An arginine in a loop near the C-terminus marks this site on the target, a bacterial Lsr2 dimerization domain-containing protein. Nearby lie a strand open to backbone pairing and a helix with acidic, polar and nonpolar side chains. The structures and outcomes described here are computed by a structure prediction model, so real binding may differ.

Target sequence: MAQKVQTILVSDLTGNELGADGRTVTFGFLGVDYEIDLSQTEADEFADTIQKYVNAARRIGGRRRAGSGGSAPRDPSHTKAIKSWLDDQGIDYPKRGRLPQDLIDQWETAHKA

Starting binder, a 66-residue minibinder: SRAALRARVERLAAEARARERERLRRNGLPDAEIDTDIYEDDDGFWFDVEVNLGNGFWFRIIQRVS

Structure prediction before any mutation:
Amino acid sequence: MAQKVQTILVSDLTGNELGADGRTVTFGFLGVDYEIDLSQTEADEFADTIQKYVNAARRIGGRRRAGSGGSAPRDPSHTKAIKSWLDDQGIDYPKRGRLPQDLIDQWETAHKA
Amino acid sequence: SRAALRARVERLAAEARARERERLRRNGLPDAEIDTDIYEDDDGFWFDVEVNLGNGFWFRIIQRVS
Repeated sequence: MAQKVQTILVSDLTGNELGADGRTVTFGFLGVDYEIDLSQTEADEFADTIQKYVNAARRIGGRRRAGSGGSAPRDPSHTKAIKSWLDDQGIDYPKRGRLPQDLIDQWETAHKA
Repeated sequence: SRAALRARVERLAAEARARERERLRRNGLPDAEIDTDIYEDDDGFWFDVEVNLGNGFWFRIIQRVS
């Protein structure tokens, strides 16, 4: 019979093994990108905590992209093609999650139709 | 089937997006940017929900669907 390999996430906050509710959260803070593995409850608390501060704070600047009304999910095979090209270029990228837009822009420039 | 799995991933991503939009709304941030994406790799299908709060303040929640 075929072998089965399972990846089990472990909470970076507690060290507990995470079941089906485990998820990886990536975030940017002051121009630096971070990644953390969390339970569903931990991820909910993270999102709620950050949003409480943002809602309470006075906004003083910054540029804002127009809000997205609901982007359609992208074709997964398109993402694979971009990652394959990045590997060929020797460019590092996150193995999970959304590719940074600057990498997608590089790919689009190189494959301009 | 792969088509059935893809349809399920699309549904789960939409549900996750709706959940995060409701969280933003109840936390007083109804206009914050939300975006979703779907990925396929050797481990299967994944999706994310990305919330951009402005001024370099953002987070993305990534889940695998098997």

At the start, binder residues Trp58, Arg60 and Ile62 pair through their backbones with target Gly28, Thr26 and Thr24. The binder's helix forms salt bridges to target Asp44 and Asp48, and acidic residues on its sheet meet the loop arginine, Arg98. Each candidate is built from and compared with the baseline, the best design so far.

The first candidate has tyrosine in place of Trp46, phenylalanine in place of Trp58 and glutamate in place of Ile61. Predicted binding is weaker. In the baseline these residues lie against target Arg96, Thr26 to Gly28, and Arg23, respectively. The model cannot place the candidate reliably, and the edits' effects cannot be separated.

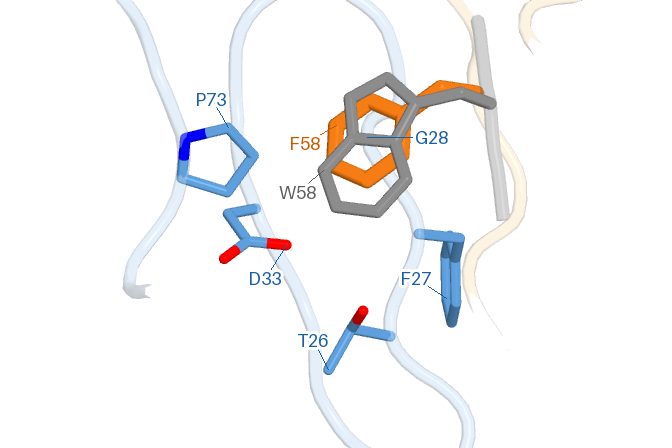
Phenylalanine in place of Trp58 near target Thr26, Phe27 and Gly28, with the old side chain gray, the new one orange and target residues blue. The close-ups each come from a single predicted structure, whose polar contacts are dashed; some don't hold up in repeat predictions, and the text doesn't count them.

With histidine in place of Gly28, alanine in place of Asp37 and aspartate in place of Glu40, computed binding is about the same. The histidine rests against target Asn55, but binder Asn27 loses its backbone hydrogen bond to that residue. Positions 37 and 40 only graze the target before and after, which may explain their tolerance.

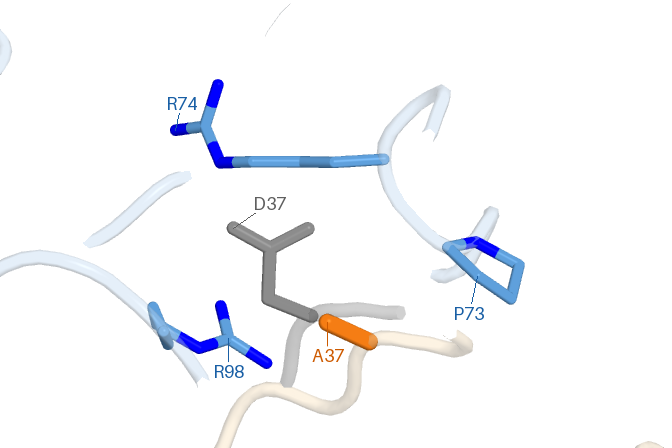
Alanine in place of Asp37, with target Pro73, Arg74 and Arg98.

A candidate carrying phenylalanine in place of Trp58, tryptophan in place of Ile61 and histidine in place of Arg64 comes out behind in the prediction. Its position on the target is uncertain. Binder Arg64 only brushes target Thr7 in the baseline, so suspicion falls more on the edits at 58 and 61, where the original residues are in close contact.

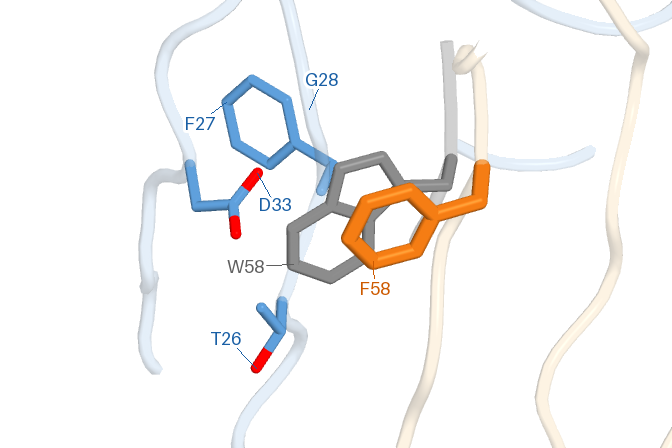
Phenylalanine in place of Trp58, with target Thr26, Phe27, Gly28 and Asp33.

Glutamine in place of Ser66 leaves predicted binding essentially unchanged. The terminal serine has no lasting contact, and glutamine just reaches target Gln6. Binder Trp58 loses its backbone bond to target Gly28, and Phe59 its contact with target Phe27, at no evident cost.

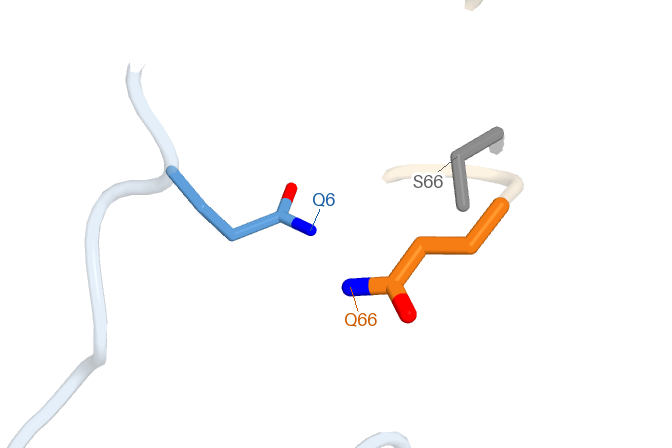
Glutamine in place of Ser66, with target Gln6.

Isoleucine in place of Trp58 is expected to hurt. The tryptophan covers target Thr26, Phe27 and Gly28, and this edit alone leaves the model without a dependable complex. A broad indole ring probably covers the flat surface around a glycine better than a smaller side chain, which also fits both phenylalanine candidates.

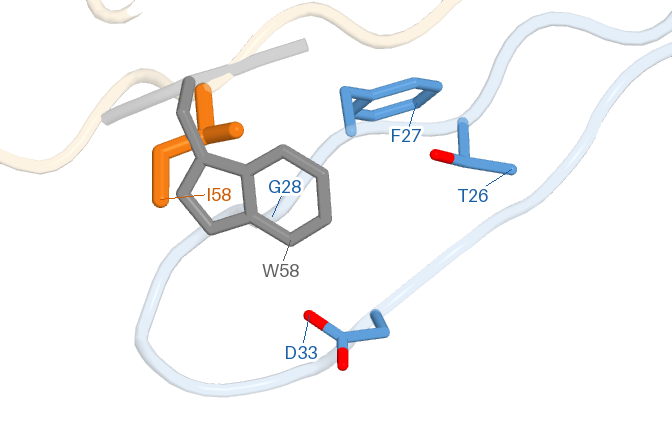
Isoleucine in place of Trp58, with target Thr26, Phe27, Gly28 and Asp33.

Given arginine in place of Leu24, proline in place of Gly28 and alanine in place of Phe59, the binder is less likely to bind, by the model. No reliable arrangement emerges. Leu24 ordinarily meets target Gln51, while Phe59 sits against target Phe27, Phe46 and Ala47. Removing that ring could leave a cavity, although the arginine or the stiffened loop may also contribute.

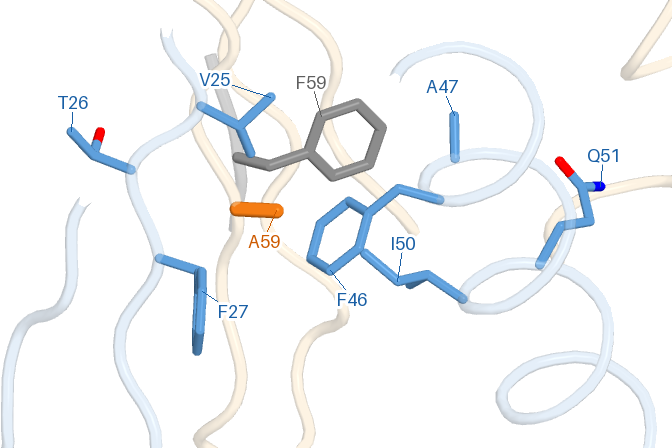
Alanine in place of Phe59, with target Phe27, Phe46, Ala47 and neighboring residues.

Histidine in place of Arg60 makes little difference to the prediction. It keeps the backbone pairing with target Thr26 and relieves the like-charge encounter with target Arg98, but gives up the side-chain hydrogen bond to Thr26. Binder Gln63 gains hydrogen bonds to target Ala20 and Arg23, while Trp58 loses some of its hold on the target strand. These changes may cancel.

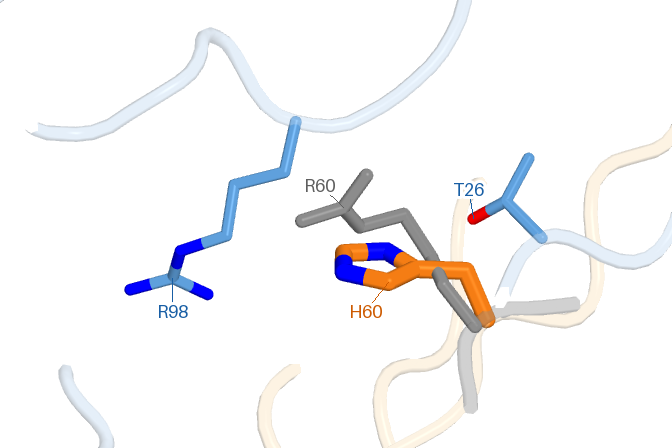
Histidine in place of Arg60, with target Thr26 and Arg98.

With isoleucine in place of Phe57, predicted binding is much stronger, and this candidate becomes the baseline. Phenylalanine touches target Phe29, Ile50 and Val54, whereas isoleucine keeps only Val54. Binder Ile61 gains contact with target Val25, but Trp58 loses its backbone bond to target Gly28 and Phe59 leaves target Phe27. The contacts do not explain so large a gain; a compact, β-branched residue may simply fit this strand position better.

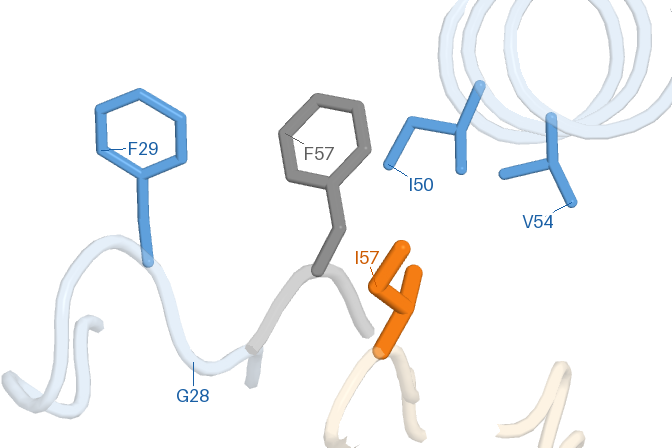
Isoleucine in place of Phe57, with target Gly28, Phe29, Ile50 and Val54.

The next candidate combines aspartate in place of Asn52, asparagine in place of Leu53 and lysine in place of Arg60. Computed binding goes down sharply, and the model finds no trustworthy placement. Asn52 has no stable contact to lose, and lysine preserves the charge facing target Arg98. Leu53 lies against target Gln51 and Val54, so a polar residue there is a plausible cause.

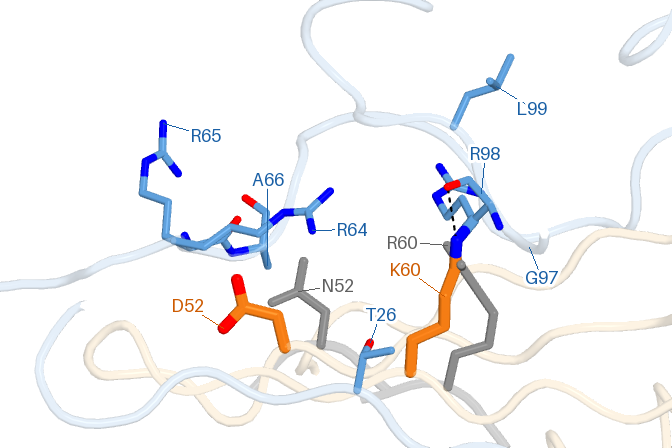
Lysine in place of Arg60 and aspartate in place of Asn52, with target Thr26, Arg64, Gly97 and Arg98.

On its own, aspartate in place of Asn52 comes out about level in the prediction. It makes only glancing contact with target Arg64, while binder Asp37 gains a salt bridge to target Arg74. The preceding drop therefore probably involves position 53 or 60.

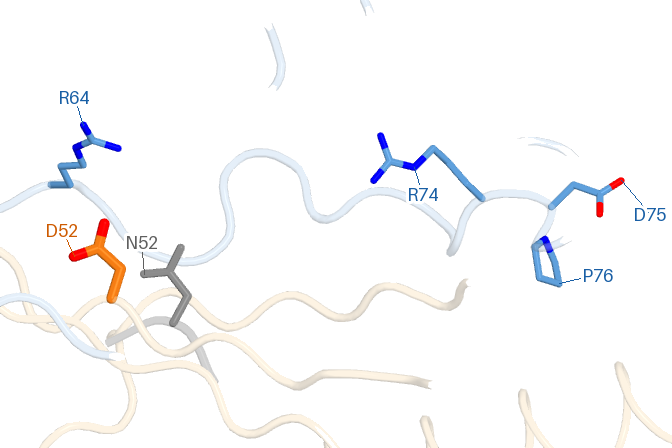
Aspartate in place of Asn52, with target Arg64, Arg74, Asp75 and Pro76.

Glutamine in place of Arg23, proline in place of Phe59 and histidine in place of Gln63 are together expected to hurt greatly. The model no longer settles on a complex. Glutamine cannot form binder Arg23's salt bridges to target Asp44 and Asp48, and proline both disrupts strands and removes the ring beside target Phe46 and Ala47. Either could suffice, and Gln63's contact with target Arg23 may matter too.

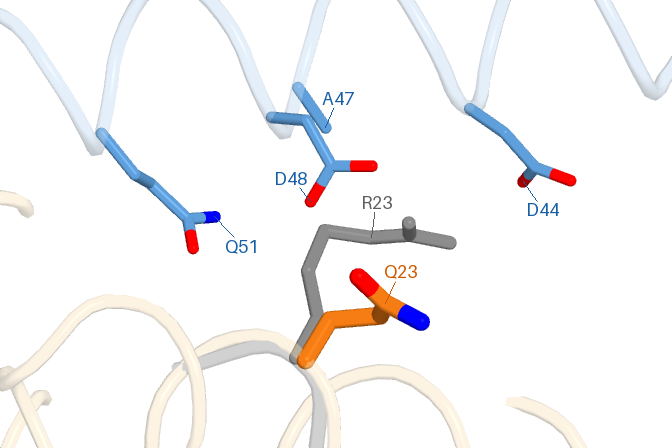
Glutamine in place of Arg23, overlaid on the baseline's pose, with target Asp44, Ala47, Asp48 and Gln51.

For tyrosine in place of Arg64, computed binding holds steady. The binder shifts, exchanging a hydrogen bond to the backbone of target Thr7 for ring contacts with target Leu9 and Arg96, apparently an even trade.

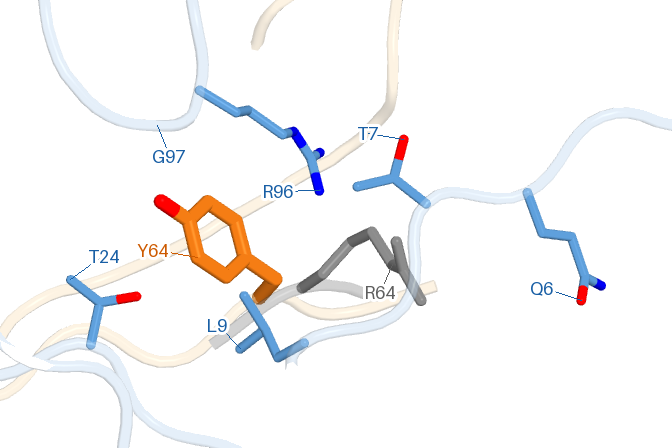
Tyrosine in place of Arg64, with target Thr7, Leu9 and Arg96.

A candidate with asparagine in place of Leu24, lysine in place of Leu29 and aspartate in place of Glu33 falls far behind in the prediction. Its placement is unresolved. In the baseline both leucines touch target Gln51, Leu29 also reaches target Val54 and Asn55, and Glu33 has no consistent partner. Losing nonpolar cover on the target helix is the likeliest explanation.

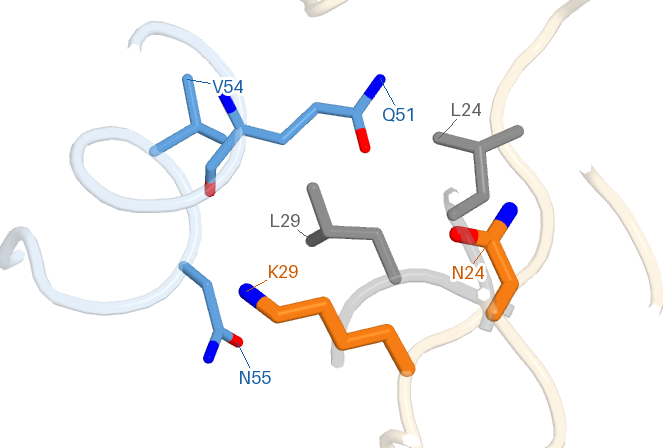
Lysine in place of Leu29 and asparagine in place of Leu24, overlaid on the baseline's pose, with target Gln51, Val54 and Asn55.

Serine in place of Asn27, tryptophan in place of Asp35 and threonine in place of Ile62 are expected neither to help nor to hurt overall. Serine keeps hydrogen bonds to target Gln51 and Asn55 but not Asp48. Threonine retains the backbone pairing with target Thr24 without the side-chain contact. Tryptophan's new contacts with target Pro76 and Lys80 may offset these losses.

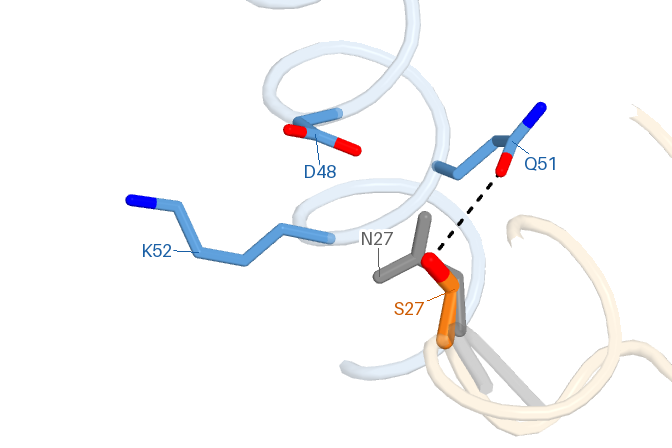
Serine in place of Asn27, with target Asp48, Gln51 and Lys52.

With phenylalanine in place of Tyr39, aspartate in place of Asn52 and methionine in place of Arg60, computed binding goes up, and all three edits enter the baseline. Phenylalanine lies along target Lys95 and Arg96, whereas tyrosine only skims target Lys83. Methionine keeps the pairing with target Thr26 and rests against target Gly97 and Arg98 without a repelling charge, while Asp52 forms a salt bridge to Arg98. Binder Asp37 also pairs with target Lys83. Neither aspartate at 52 nor histidine at 60 is predicted to help alone, so the gain may depend on the combination.

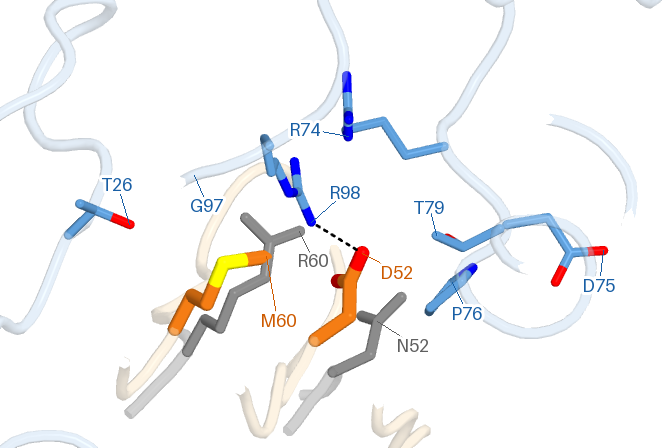
Methionine in place of Arg60 and aspartate in place of Asn52, with target Thr26, Arg74, Gly97 and Arg98.

Proline in place of Glu33, phenylalanine in place of Trp46 and aspartate in place of Asn55 make the binder more likely to bind, by the model, and are retained. Proline removes a negative charge near target Asp75 and contacts target Pro73 as well as Pro76. Where binder Asn55 hardly meets the target, aspartate forms a salt bridge to target Arg59 and a backbone bond to target Ser71. Phenylalanine loosens contact with target Arg96, which also loses salt bridges to binder Asp41 and Asp43. Better charge matching may outweigh this, though no edit is tested alone.

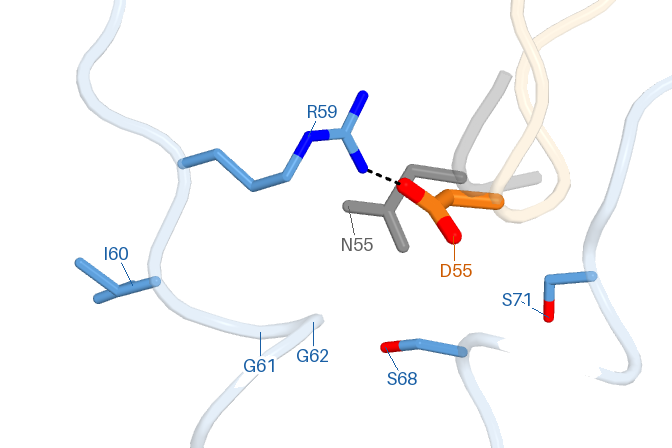
Aspartate in place of Asn55, with target Arg59, Ile60, Gly62 and Ser71.

This candidate is the best overall, with a confidently modelled interface and predicted binding far stronger than at the start. Its edited residues are Pro33, Phe39, Phe46, Asp52, Asp55, Ile57 and Met60.

Final binder: SRAALRARVERLAAEARARERERLRRNGLPDAPIDTDIFEDDDGFFFDVEVDLGDGIWFMIIQRVS

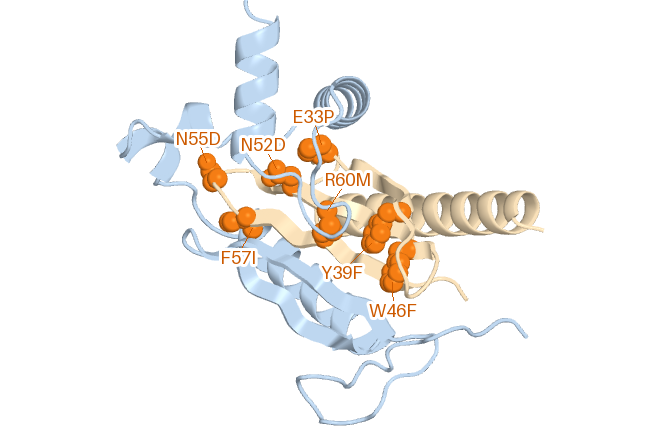
The whole final complex, with the target pale blue, the binder pale orange and side chains that differ from the start as orange spheres.

The predictions favor a binder strand that pairs with target Thr24, Thr26 and Gly28, carrying tryptophan at 58 and nonpolar residues at 59 and 61. The clearest single gain comes from isoleucine at 57, beside target Val54. Along the target helix, they favor keeping binder Arg23 opposite Asp44 and Asp48, and leucines at 24, 29 and 53 around Gln51 and Val54, although these are only edited in groups. Near the target's basic loops, they favor acidic residues at binder positions 50 and 52 and methionine at 60 for Arg98, with aspartate at 55 for Arg59. The changes to avoid, by the model, are a smaller side chain at 58 and, less certainly, loss of the ring at 59, loss of the charge at 23 and polar replacements for those leucines.